The target is gamma-glutamylcyclotransferase AIG2-like domain-containing protein.

Target sequence: MTKEVLVATYGSLRSGQANYHVNSRAGGESIGEGWTCKEYQLGRYRGAYFPVVTLGNPVSQVRVEVFKTTEDGLHGPYDALEGFPSFYNRTQVPVRMDDGTEVMAWIYHIERNDVASEVVKHGDWVKHLDNM

Starting binder sequence: SIRATILSYAKQIRAAIDAGDKKRIRKLAKANYKFARDNGALATMYDILADVPTEKRLKILSHFMPKHN

A model of the two together, with the target as the first chain:
């Protein structure tokens, strides 16, 4: 059984963003962009300048870039970057890719809905940064 | 305690920002982050830092803190 692992990234891990290089270290390769099939809350983490998704208080679909990695990549560099499990948690969610396919990918999120201080109504953190 | 150490870092960071001491801000931010991460206390660290600055101070500090997804 091939353990293909997909990680849906919405912020600093995306192309052109500060932590993009972490994908390489995790053996992650981009398979393109898409939107989460369901709505979540995307905002700025309170007291910081990086994004957070919460599963509660849904607002929008979330713009993601999806990386294909391995179990070692997920449990190593991705989990380390996100402080899993004590900081961010993760859940598998459906993503509609721009090419029309649907995949299941891990998304990192926080349980407390109130950590999102500036909600991004359109759901795209990189677009949000461009308007700053 | 873990919280007390993080509070001490936050106080020193505020003073360094107010003094415009970029080298000290960087050193303190890195130390605070490493301590919080090593102790599973990143959420606590960010809660404490949210109480420290005006929006201007928060923007300055964000240049010296690691980012997450």
């Amino acid at each position: 059984m091939t353990k293909e692992v997909l990680v849906a990234t919405y912020g600093s891990l995306r192309s052109g963003q500060a932590n993009y290089h972490v994908n390489s270290r995790a053996g992650g390769e981009s398979i393109g962009e898409g939107w989460t099939c369901k709505e979540y809350q995307l905002g700025r983490y309170r007291g910081a300048y990086f994004p957070v998704v919460t599963l509660g208080n849904p607002v929008s679909q979330v713009r993601v870039e999806v990386f294909k990695t391995t179990e070692d990549g997920l449990h190593g560099p991705y989990d380390a970057l996100e402080g899993f499990p004590s900081f961010y948690n993760r859940t598998q969610v459906p993503v509609r890719m721009d090419d029309g396919t649907e995949v299941m990918a891990w998304i990192y999120h926080i349980e407390r809905n109130d950590v999102a201080s500036e909600v991004v109504k359109h759901g795209d953190w990189v677009k949000h940064l461009d308007n700053m | 305690s873990i919280r007390a150490t993080i509070l001490s870092y936050a106080k020193q960071i505020r003073a360094a920002i107010d003094a415009g001491d970029k080298k000290r801000i960087r050193k303190l931010a890195k130390a605070n982050y490493k301590f919080a991460r090593d102790n599973g206390a990143l959420a606590t660290m960010y809660d404490i830092l949210a109480d420290v600055p005006t929006e201007k101070r928060l923007k300055i500090l964000s240049h010296f803190m690691p980012k997450h997804n």

All structures and outcomes described here are computed predictions, not laboratory measurements.

## Variant 1: N69V

N69V renders the binder more potent in predicted binding. At the binder's C-terminus, asparagine contacts target T9, Y10 and L13 and hydrogen-bonds to the Y10–S12 backbone. Valine gives up several of these interactions but keeps Y10, retains backbone bonds to G11 and E82, and packs against P51, E82 and Y88. A compact nonpolar group appears to suit this pocket. This variant becomes the parent.

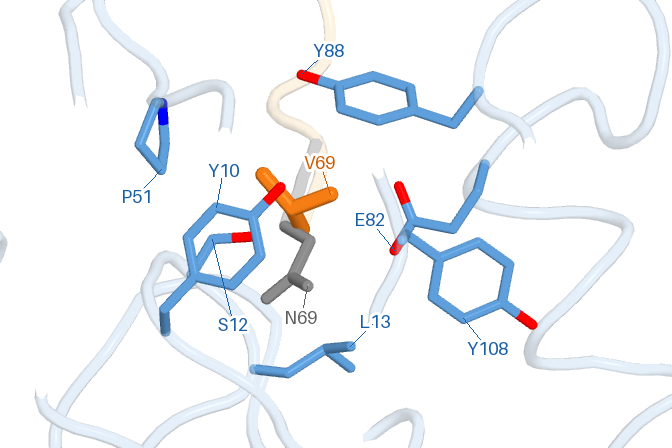
N69V near target Y10, P51, E82 and Y88, with the old side chain gray, the new one orange and target residues blue. Here and below, any dashes link polar atoms that lie close in one sampled model; the description keeps to bonds found in a majority of the models.

## Variant 2: H68F

Consider H68F, which is predicted to hurt binding. In the binder's tail, histidine lies against target F50, F87 and Y88 and hydrogen-bonds to the L81 backbone. Phenylalanine touches L81 but loses that bond and the aromatic contacts. Its ring cannot donate a hydrogen bond, which may be what holds histidine in place.

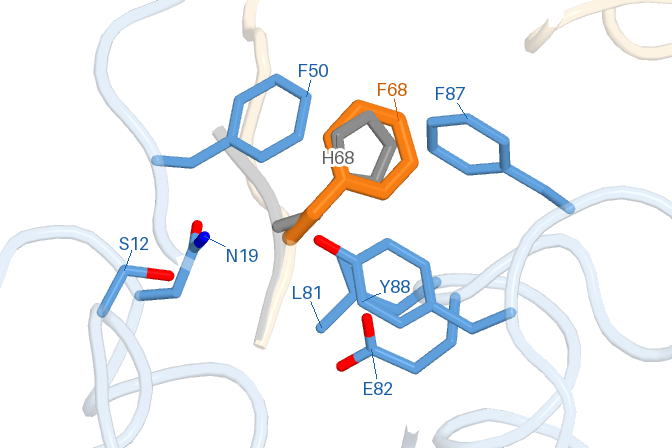
H68F with target F50, L81, F87 and Y88.

## Variant 3: Y46R

The Y46R variant is a far worse predicted binder than the parent. Tyrosine projects from binder helix 3 onto target Y45, F50 and F87. With arginine, no reliable binding arrangement emerges. A flexible, charged chain is probably a poor substitute for a ring on this aromatic surface.

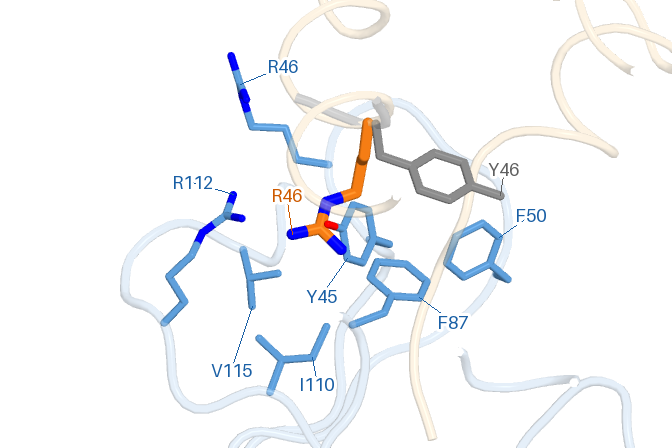
Y46R laid onto the parent's pose, with target Y45, F50 and F87.

## Variant 4: D47H

Note that D47H is expected to weaken the complex. This helix 3 aspartate forms a salt bridge with target R112, whereas histidine makes no persistent contact. Losing the negative charge opposite an arginine is the likely cost.

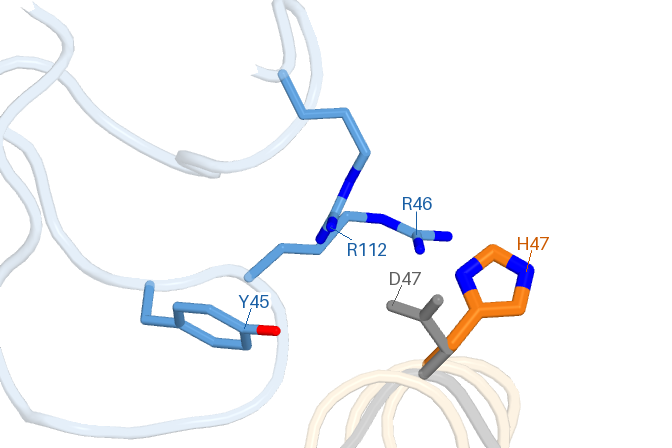
D47H with target R46 and R112.

## Variant 5: Y33W and A41L

With Y33W and A41L, the predicted interaction loses much of the parent's strength. Binder Y33, in helix 2, only grazes target L81, and A41, in helix 3, has no stable target contact. The variant cannot be placed on the target with confidence. The larger side chains might disturb the binder's own packing, but their effects cannot be separated.

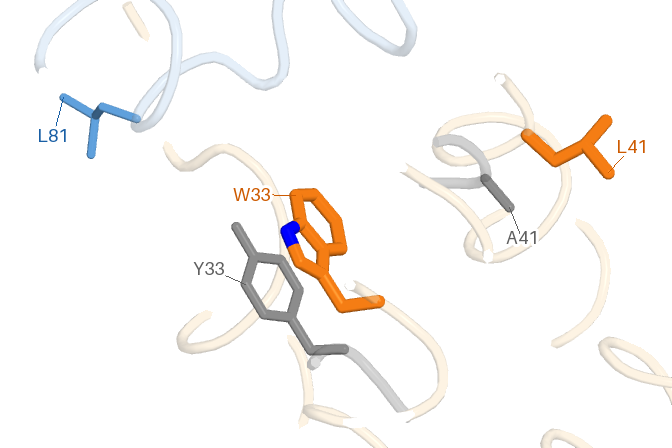
Y33W and A41L with target L81.

## Variant 6: K67R

K67R makes the binder less potent in the prediction. Both residues keep the tail's positive charge and bond to target N19 through their backbone. Binder V69 even gains a backbone bond to target Y10, so the contacts do not explain the decline.

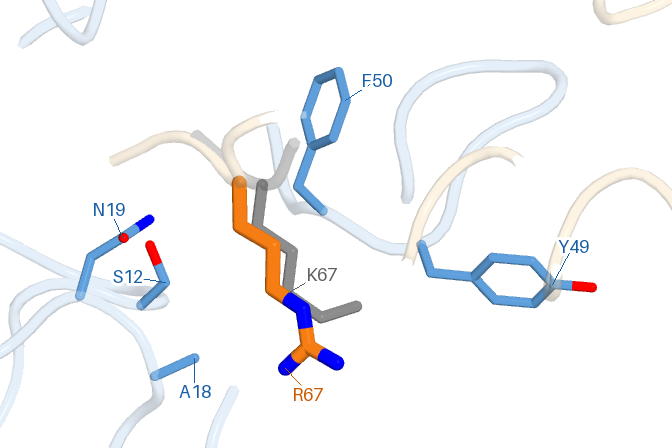
K67R with target S12, N19 and Y49.

## Variant 7: P53L

Now take P53L, which greatly helps predicted binding. Neither residue makes steady target contact from this loop between binder helices 3 and 4. Elsewhere, binder Y46 regains a contact with target A48 that was lost with N69V, and binder K67 gains a hydrogen bond to the target Y49 backbone. Removing proline's backbone constraint may let the helices settle more favorably. P53L is carried forward.

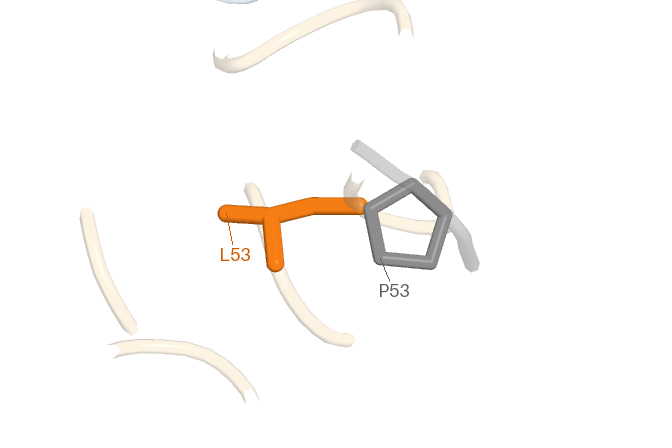
P53L, with no target residue close enough to be drawn.

## Variant 8: L58V and S62I

The variant with L58V and S62I is computed to be a much worse binder than the parent. On helix 4, valine keeps leucine's contact with target G47, while isoleucine adds target A48 to serine's contact with Y49. Binder K67 loses its bond to target Y49. Both new residues are β-branched and may strain the helix or its fit, though neither can be blamed individually.

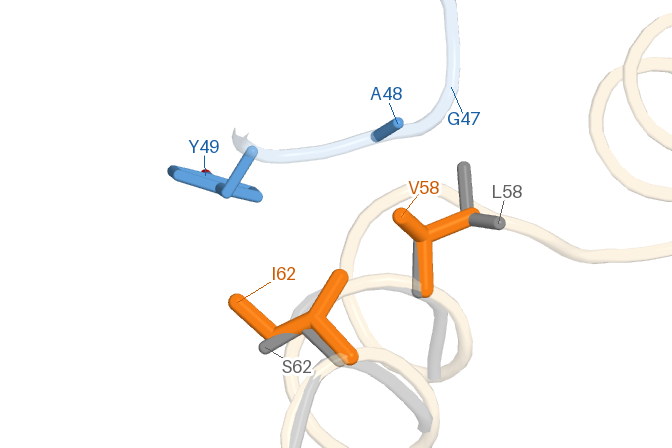
L58V and S62I with target G47, A48 and Y49.

## Variant 9: V69N

V69N is expected to weaken the complex. The restored asparagine hydrogen-bonds to target Y10 and S12 but loses valine's packing on P51, and the bond from binder K67 to target Y49 disappears. As in variant 1, nonpolar fit seems to matter more here than extra hydrogen bonds.

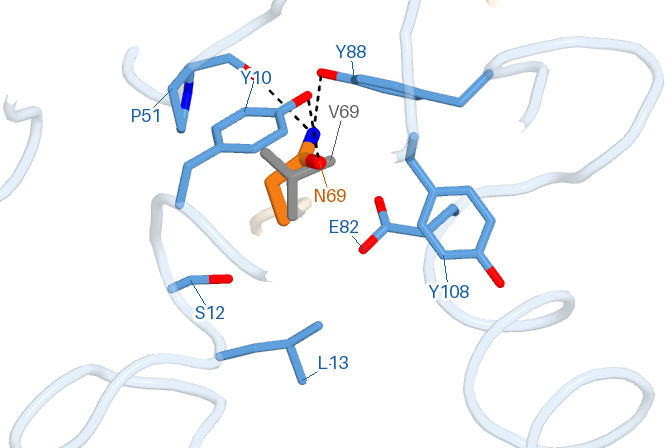
V69N with target Y10, S12, P51 and Y88.

## Variant 10: K67G and H68W

With K67G and H68W, the modelled interaction is far weaker than the parent's. Glycine bonds to target S12 and N19 but lacks lysine's bond to Y49. Tryptophan rests on target N19 and L81, abandoning histidine's aromatic contacts and hydrogen bonds. This resembles H68F and suggests that larger rings fit poorly, although glycine's flexibility may also contribute.

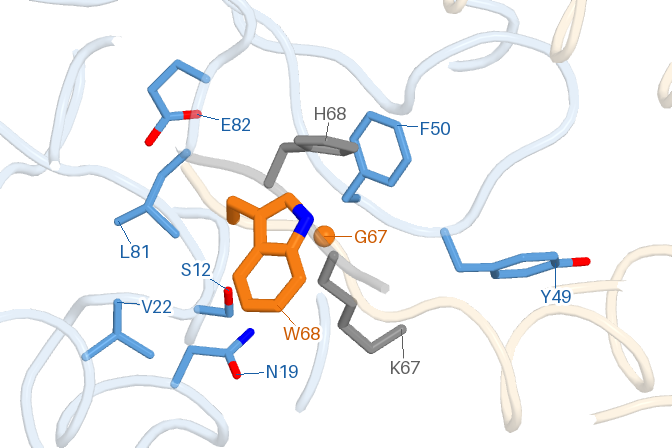
K67G and H68W with target N19, Y49, F50 and L81.

## Variant 11: V69L

V69L leaves the binder much less potent in predicted binding. Leucine still touches target Y10, P51 and E82 but loses Y88 and the backbone bond to G11. Binder H68 also loses target Y88, and binder K67 its bond to target Y49. The longer side chain seems to displace the tail, so hydrophobicity alone is not enough.

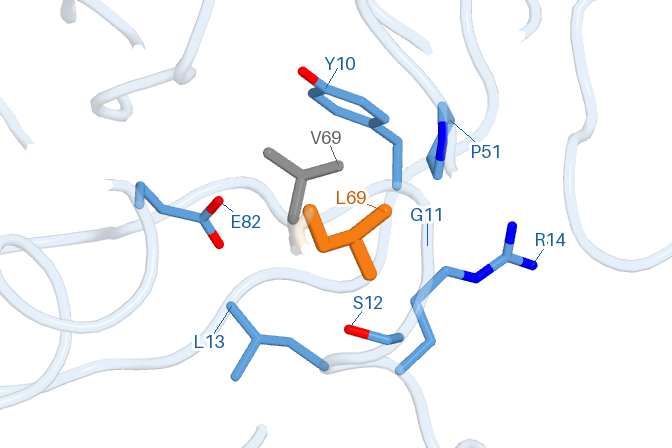
V69L with target Y10, G11, P51 and E82.

## Variant 12: G40T and V69M

Consider G40T with V69M, a pair that hurts predicted binding. At binder loop position 40, both residues merely brush target S86. Methionine reaches target Y108 and adds a backbone bond to S12 but loses P51, while binder K67 loses its bond to target Y49. Either a poorer pocket fit or the loss of a flexible glycine could be responsible.

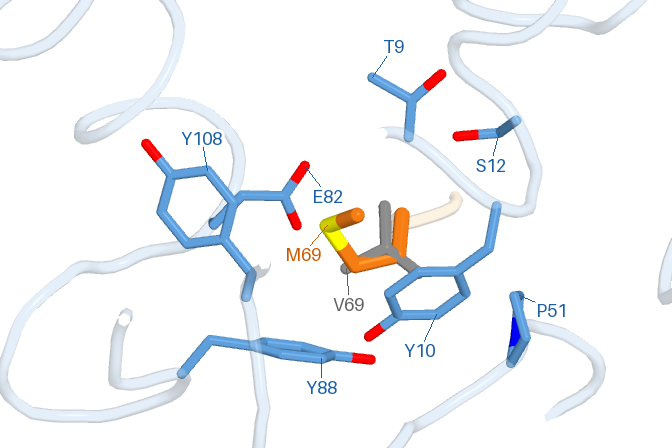
V69M with target Y10, P51, Y88 and Y108.

## Variant 13: L58K

The L58K variant is a worse predicted binder than the parent. Lysine preserves this helix 4 contact with target G47, but binder A50 loses its packing on target R46, and binder E55 its hydrogen bond to target Y49. A charge in place of leucine may unsettle the neighboring contacts.

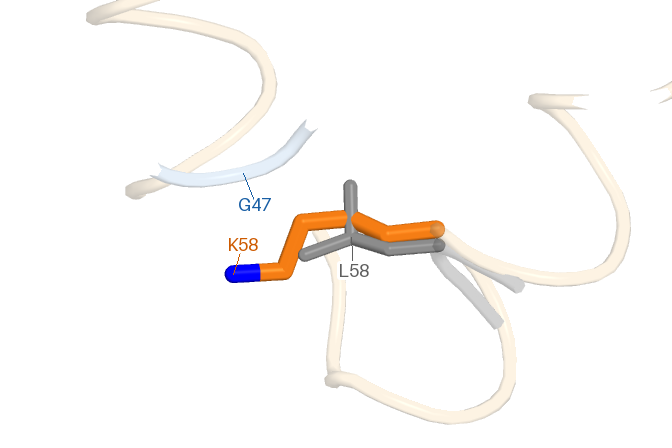
L58K with target G47.

## Variant 14: S62A and V69N

Together, S62A and V69N are expected to weaken the complex. Alanine keeps serine's contact with target Y49. Asparagine adds backbone bonds but loses target P51 and Y88, and binder K67 again loses its bond to target Y49. Since V69N is unfavorable alone, this says little about alanine.

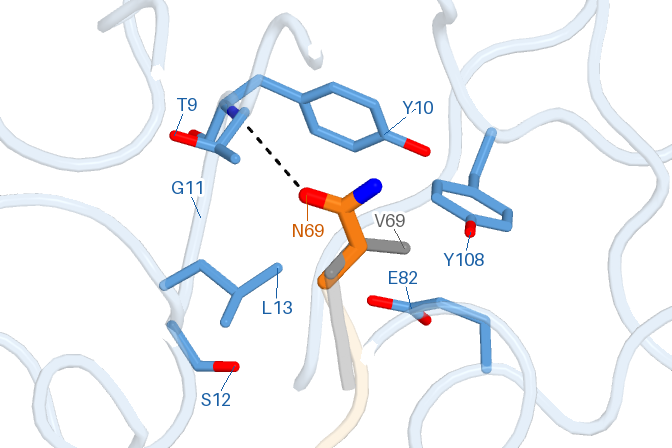
V69N with target Y10, G11, S12 and E82.

## Variant 15: K59T

With K59T, the predicted interaction loses strength against the parent. Lysine reaches from helix 4 to lie against target Y49, whereas threonine makes no lasting contact. It is probably too short to reach the ring.

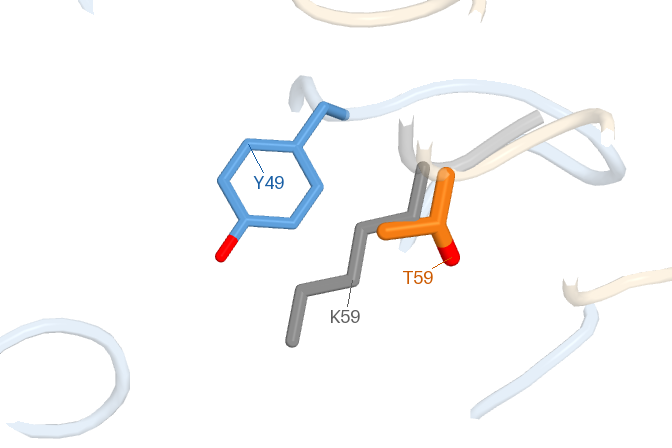
K59T with target Y49.

## Variant 16: M45L and L49F

M45L and L49F together render the binder more potent in the prediction. Neither original helix 3 residue contacts the target steadily, and afterwards only binder F49 grazes target G47. Binder K67 loses its bond to target Y49, so that bond is not required for a gain. Better packing within the binder is plausible, but neither mutation is tested alone. Both join the parent.

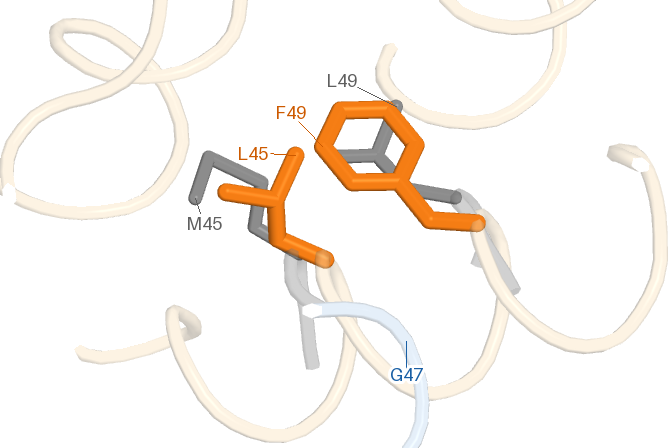
M45L and L49F with target G47.

## Variant 17: L42A and V69I

Take L42A with V69I, a combination predicted to hurt binding. On helix 3, alanine still touches target F87 but offers less nonpolar surface than leucine. Isoleucine, like methionine, gains target Y108 and a backbone bond to S12 while losing P51. Either mutation could account for the decline.

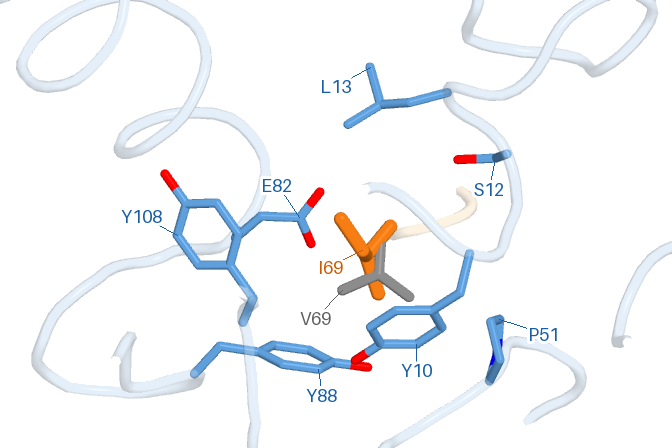
V69I with target Y10, P51, Y88 and Y108.

## The resulting design

The best design is variant 16, which carries M45L, L49F, P53L and N69V. Its interface is modelled with confidence, and its predicted binding is far better than that of the starting design.

Final binder sequence: SIRATILSYAKQIRAAIDAGDKKRIRKLAKANYKFARDNGALATLYDIFADVLTEKRLKILSHFMPKHV

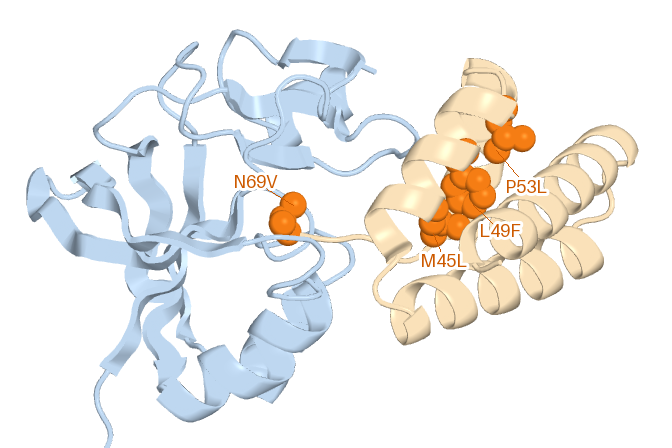
The whole final complex, with the target pale blue, the binder pale orange and side chains that differ from the start as orange spheres.

## What the target favors

The predictions favor a binder tail ending in K67, H68 and V69. Histidine combines aromatic packing with a hydrogen bond to target L81. Valine is the only residue tried at position 69 that contacts both target P51 and Y88, and variants with polar or larger replacements fare worse.

On binder helix 3, the favored arrangement is tyrosine at 46 against target Y45, F50 and F87, with L42 also on F87, and an acid at 47 facing target R46 and R112. Binder D51 and E55 add salt bridges to target R46 and R44, though neither is varied. Helix 4 does best with nonpolar L58 against target G47 and the long K59 against target Y49, beside the small S62.

Away from direct contact, the predictions favor leucine over proline at binder position 53, and L45 paired with F49. They argue against positive charge at 46 or 58, arginine at 67, larger rings at 68, and the paired introduction of bulk at 33 and 41 or β-branching at 58 and 62.